A binder to this ferritin-like domain-containing protein faces a chemically mixed, largely helical surface, where leucine and tyrosine side chains lie among charged groups and beside the target's N-terminus. The problem is to cover the nonpolar parts without stranding polar groups away from water. All structures and binding effects described here are computed rather than measured.

Target sequence: MKNLEELFEHQLQDLYSAESQLVKALPKMVENANDAKLKKAFEDHLEETKEHKTRLEEICKELKIDPKEETCKAMQGLVKEASDFMKEVKDKEVLDAGIIAEAQRVEHYEISGYGTAVRYAKELGHKDIAKKLQKTLDEEYNADKVLNDLAEKRLNRKAK

Starting design, a 64-residue minibinder: GLARARDVFDSLSPEDQRFVEAAMLENRAYYKEHDPEVYEAKVKAAKGKGGKPLAIAFWSMLVQ

Each candidate is built on and compared with the reference, the best design up to that point.

The W59L variant, modelled in complex with the target, is seemingly a far stronger binder. In binder helix 4, Trp59 lies against target Leu7 and hydrogen-bonds to target Tyr120, whereas leucine only grazes Tyr120. Binder Val20 now reaches both residues, although binder Leu12 leaves Leu7 and binder Tyr30 loses target Tyr141 and Asp144. The bulky indole may have prevented closer seating of helix 2, which carries Val20. This candidate becomes the reference.

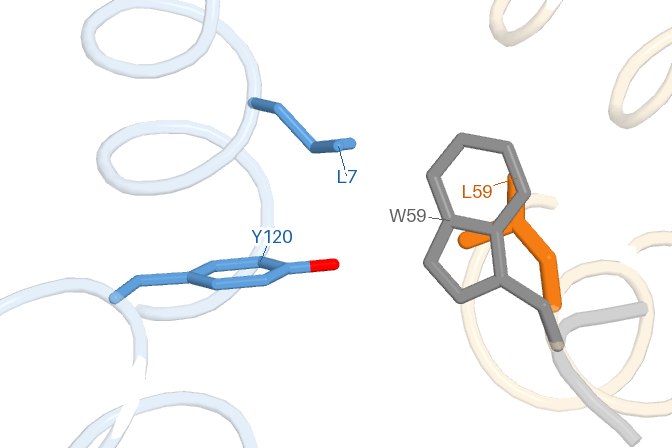
W59L beside target Leu7 and Tyr120, with the old side chain gray, the new one orange and target residues blue. Here and below, any dashes link polar atoms that lie close in one sampled model; the text follows the consensus of the predictions, so the two can differ.

D16S/E26Q is predicted to strongly disfavor complex formation. In binder helix 2, the shorter Ser16 loses the hydrogen bond from Asp16 to the backbone of target Leu4, while Gln26 stays against target Arg119 and hydrogen-bonds to it. Binder Phe19 also loses its packing with target Leu4, Arg119 and Tyr120. That loss may matter, as may the removal of a negative charge near Arg119, but neither swap is isolated.

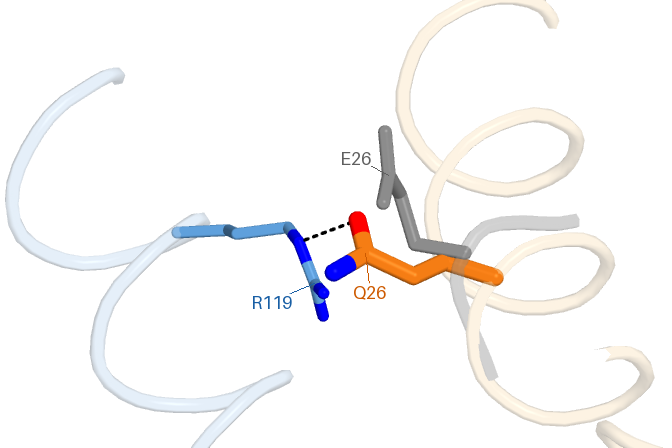
E26Q beside target Arg119.

In the presence of D35P, predicted binding appears greatly diminished. Asp35, in a binder loop, rests against target His108 and hydrogen-bonds to it. The variant cannot be placed reliably on the target, so its contacts are unknown. Proline lacks the carboxylate and restricts the backbone, and either change could unsettle this loop.

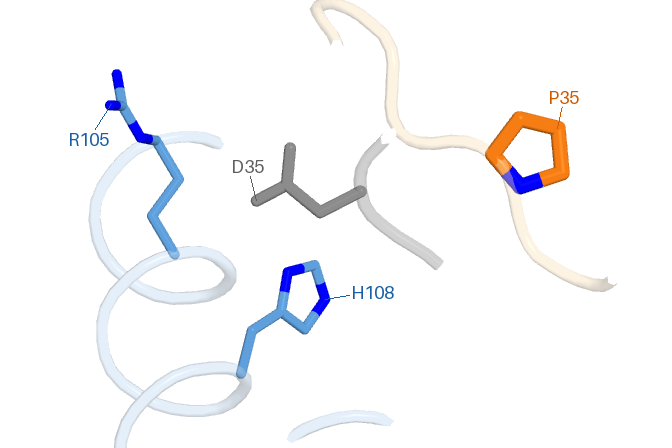
D35P overlaid on the reference pose, near target Arg105 and His108.

With E15Q in place, the binder appears to match the reference in computed binding. Glu15 of binder helix 2 sits near the similarly charged target Glu123, which the neutral glutamine scarcely contacts. Removing the charge brings no evident benefit, perhaps because water already screens the repulsion. The swap is not kept.

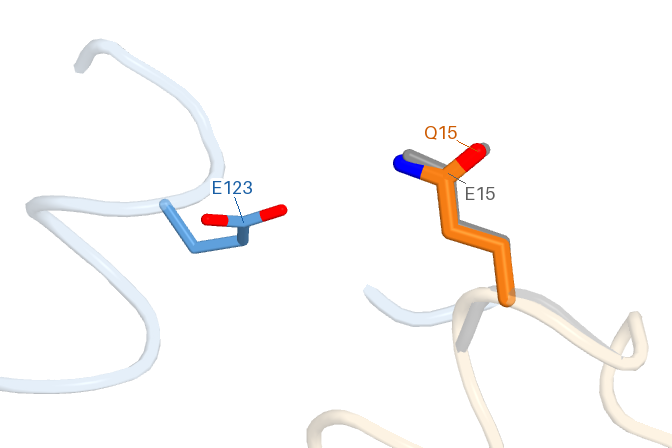
E15Q beside target Glu123.

The L59I/L62I variant is predicted to be a much weaker binder than the reference. In binder helix 4, Leu59 has only marginal contact with target Tyr120, but Leu62 nestles against target Gln11, Tyr109 and Thr116. No dependable bound arrangement emerges for the variant. Isoleucine branches closer to the backbone than leucine, which may disturb the helix or its fit at either position.

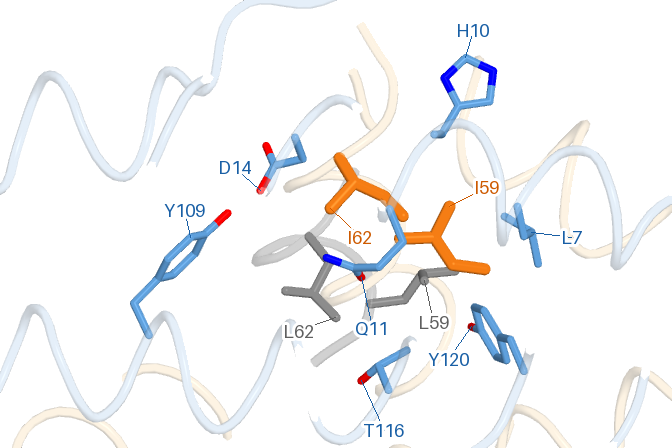
L59I/L62I among target Leu7, Gln11, Tyr109, Thr116 and Tyr120.

Modelled with the target, the M24Y/Y30V candidate seemingly binds far more weakly. Both positions in binder helix 2 keep their target partners, Thr116 for residue 24 and His108 and Ile111 for residue 30. Elsewhere, binder Val20, Asn27 and Leu62 lose contact with target Tyr120, Arg119 and Tyr109, respectively, while new contacts include binder Met61 against Tyr109. Enlarging one side chain and shrinking another may shift the helix, although these mixed changes do not clearly explain so large a drop.

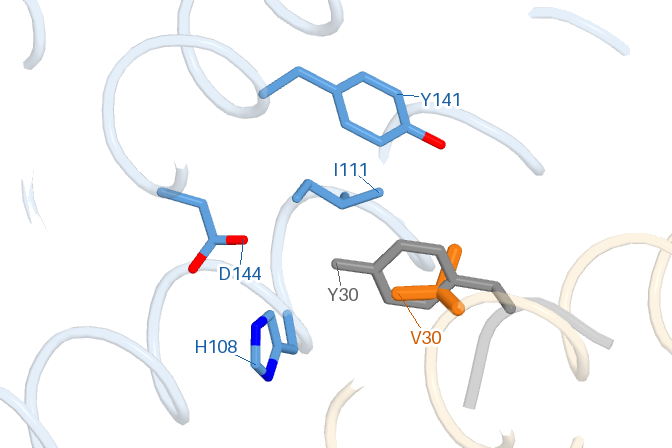
Y30V near target His108, Ile111, Tyr141 and Asp144.

Q64N likely leaves modelled complex formation unaffected. At the binder's C-terminus, asparagine preserves glutamine's packing with target Lys73 and the hydrogen bond to its backbone, but gives up target Ala74 and Tyr109. Binder Tyr31 gains a bond to the Tyr109 backbone, and binder Val20 leaves target Leu7. The shorter amide seems adequate, but the reference keeps Gln64.

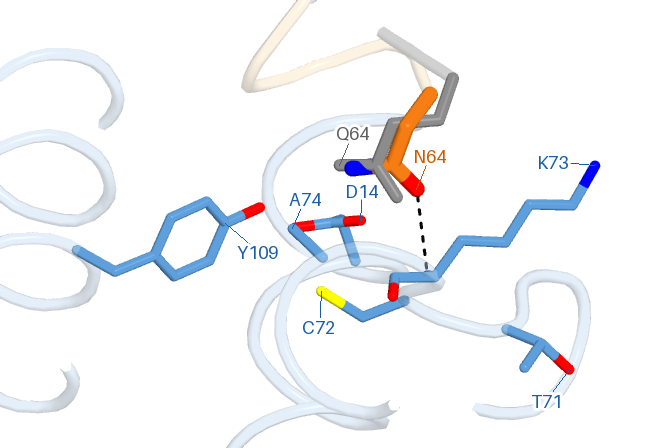
Q64N near target Lys73, Ala74 and Tyr109.

In the presence of L12K/M24Q, computed binding appears sharply diminished. In the reference, the binder's loop residue Leu12 meets target Asn3, and Met24 of its second helix covers target Thr116. The candidate has no trustworthy docked position. Both swaps replace nonpolar side chains with ones that are costlier to remove from water, and either could be responsible.

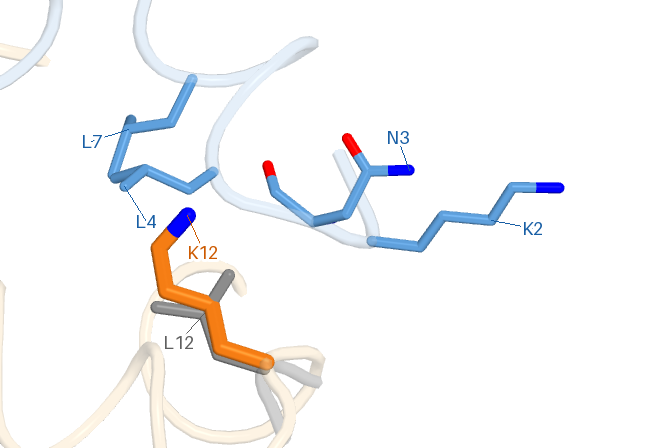
L12K overlaid on the reference pose, near target Lys2, Asn3, Leu4 and Leu7.

With M61K in place, the binder is expected to underperform the reference by a wide margin. Met61 of binder helix 4 hydrogen-bonds through its backbone to target Tyr109, and the variant's placement is uncertain. Lysine could make the same bond, so that contact does not explain the result. A charge may be poorly tolerated here, either at the interface or within the binder's fold.

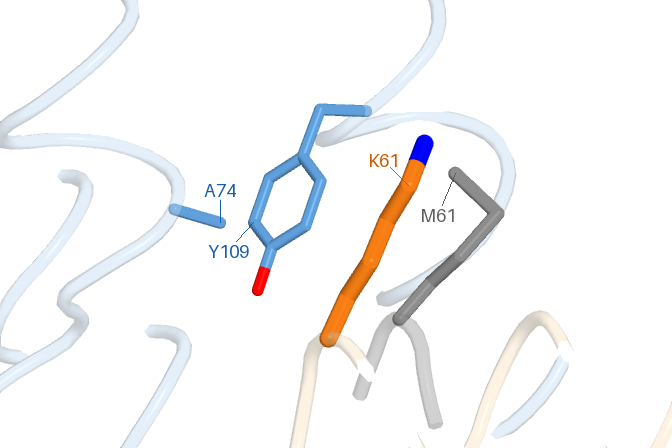
M61K near target Ala74 and Tyr109.

The N27L/Y31S variant is a far weaker predicted binder than the reference. In binder helix 2, Asn27 hydrogen-bonds to target Thr116 and Arg119, while Tyr31 lies across target His108 and Ser112 and bonds to the His108 backbone. The candidate yields no reliable complex. Leucine cannot supply the amide's bonds and serine lacks the ring's reach, so both swaps plausibly contribute.

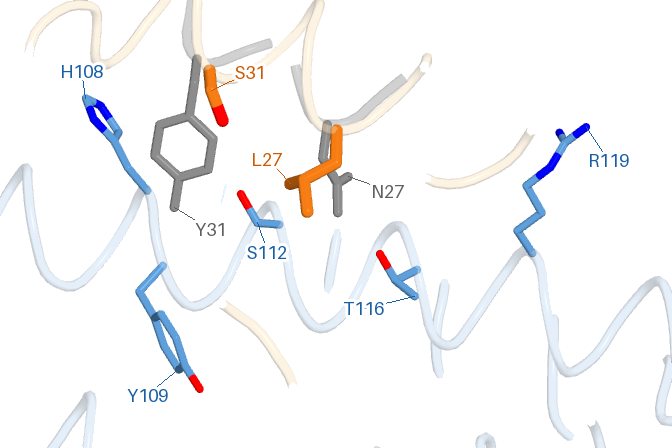
N27L/Y31S among target His108, Ser112, Thr116 and Arg119.

The L12R/D16E variant, modelled with the target, seems a much weaker binder. Binder Leu12 ordinarily contacts target Asn3, and binder Asp16 bonds to the backbone of target Leu4, but their replacements cannot be located with confidence. This candidate and L12K/M24Q both put a positive charge at position 12, near target Lys2. That suggests a shared cause, although each carries a second swap.

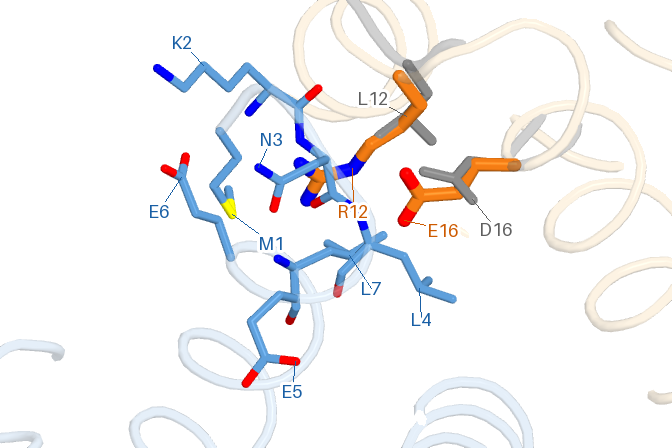
L12R/D16E overlaid on the reference pose, beside target Met1 through Leu7.

E26R is predicted to disfavor complex formation heavily. Binder residue 26 still lies against target Arg119, but now brings a positive charge to it in place of a negative one. Repulsion is the likely cause, and a preference for an acid here would also fit the result for D16S/E26Q.

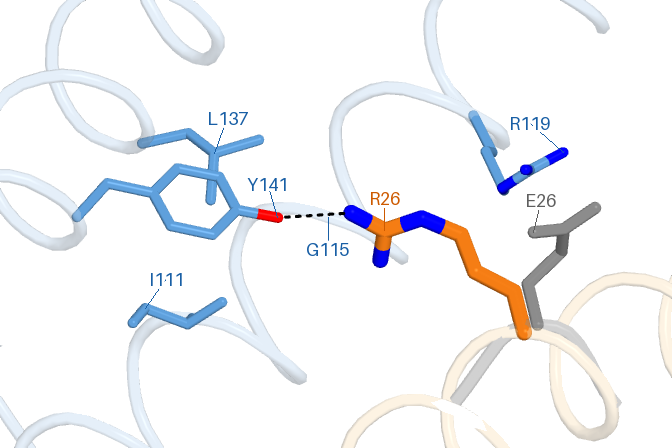
E26R near target Ile111, Arg119 and Tyr141.

In the presence of S11E, predicted binding appears unaffected. Ser11 of binder helix 1 hydrogen-bonds to the backbone of target Met1, whereas glutamate only brushes target Met1 and Lys2. A bond to a possibly mobile chain end may be worth little, or the nearby lysine may offset its loss. The reference still carries W59L alone.

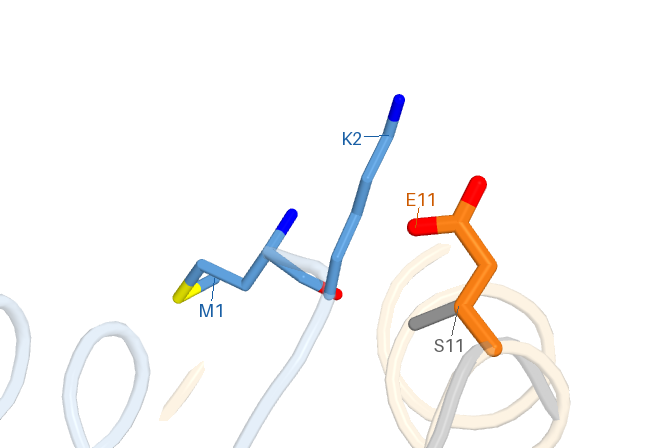
S11E beside target Met1 and Lys2.

With L62F in place, the binder is predicted to outbind the reference. Phe62 in binder helix 4 keeps leucine's contacts with target Gln11 and Tyr109, trades target Thr116 for Ser112 and Gly113, and bonds through its backbone to target His10. Tyr109 also gains packing from binder Met61 and a bond to its backbone from binder Tyr31, while binder Gln64 leaves target Ala74. The flat ring probably suits the space over Gly113, which has no side chain. The swap is carried forward.

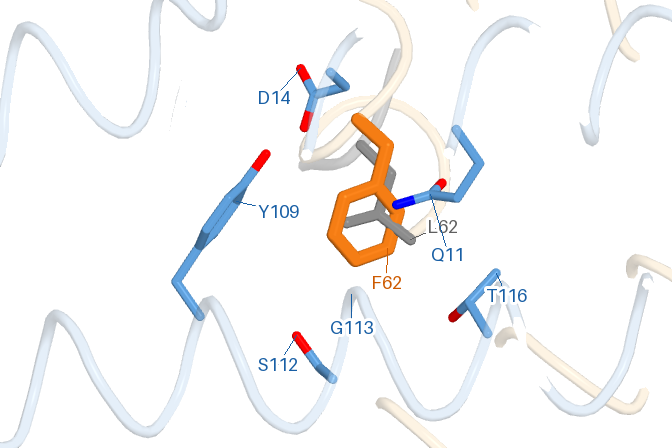
L62F among target Gln11, Tyr109, Ser112, Gly113 and Thr116.

The Y30F variant is essentially no different from the new reference in computed binding. Either ring at binder position 30 rests against target His108 and Ile111. The hydroxyl seems dispensable, consistent with its bond to target Asp144 having already disappeared with W59L. Tyrosine is retained.

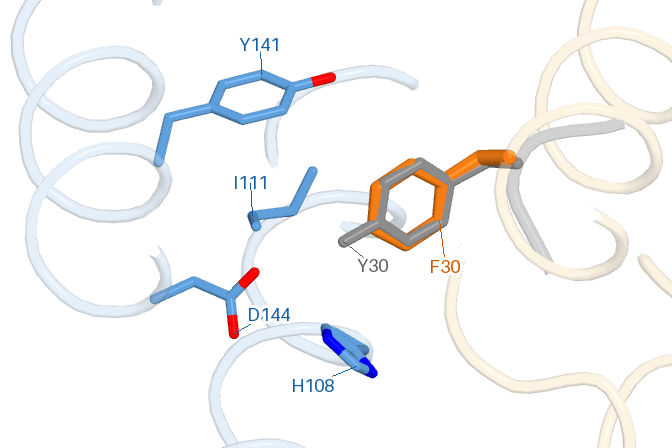
Y30F near target His108, Ile111, Tyr141 and Asp144.

The A23V/R28A variant, modelled in complex with the target, is seemingly a stronger binder. In binder helix 2, Ala23 hardly reaches target Arg119 and Tyr120, whereas valine fits against target Thr116 and Arg119. Binder residue 28 makes no persistent target contact before or after, and binder Asp16 loses its bond to target Leu4. Valine may fill a small gap, but an indirect effect of removing the arginine cannot be excluded. Both swaps are kept.

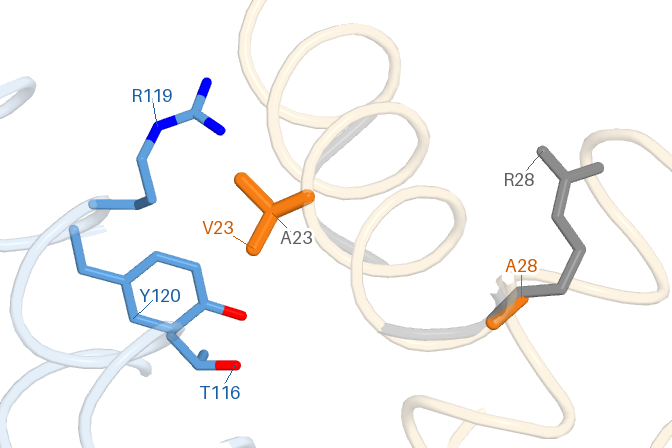
A23V/R28A with target Thr116, Arg119 and Tyr120.

The best design overall carries A23V/R28A/W59L/L62F. Its interface is modelled with confidence, and it is predicted to bind far better than the starting design.

Final sequence: GLARARDVFDSLSPEDQRFVEAVMLENAAYYKEHDPEVYEAKVKAAKGKGGKPLAIAFLSMFVQ

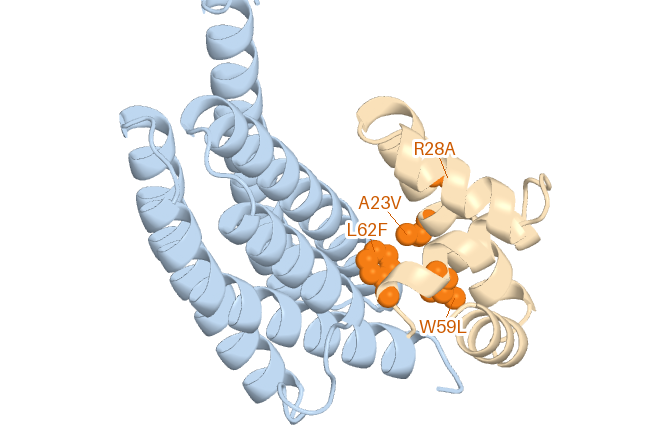
The final complex, with the target pale blue, the binder pale orange and the side chains changed by A23V/R28A/W59L/L62F as orange spheres.

The predictions favor an interface carried by binder helices 2 and 4, with nonpolar side chains sized to the surface. Binder Phe19, Val20, Val23 and Met24 together cover target Leu4, Leu7, Thr116, Arg119 and Tyr120, although the support for Val23 is shared with Ala28. In the binder, leucine is preferred to tryptophan at position 59, and phenylalanine to leucine at 62. Polar target groups appear to want specific partners: binder Glu26 forms a salt bridge with target Arg119, and binder Asn27 hydrogen-bonds to target Ser112 and Thr116. Around target His108, the favored designs offer tyrosine or phenylalanine at binder position 30 and tyrosine at 31.

Binder positions 11, 15 and 64 tolerate the polar swaps tried. The predictions argue against arginine at 26, proline at 35 and lysine at 61. Less certainly, because the evidence comes from paired swaps, they also discourage positive charge at 12, replacing binder Asp16, Met24 or Asn27, small side chains at 30 and 31, and isoleucine at 59 and 62.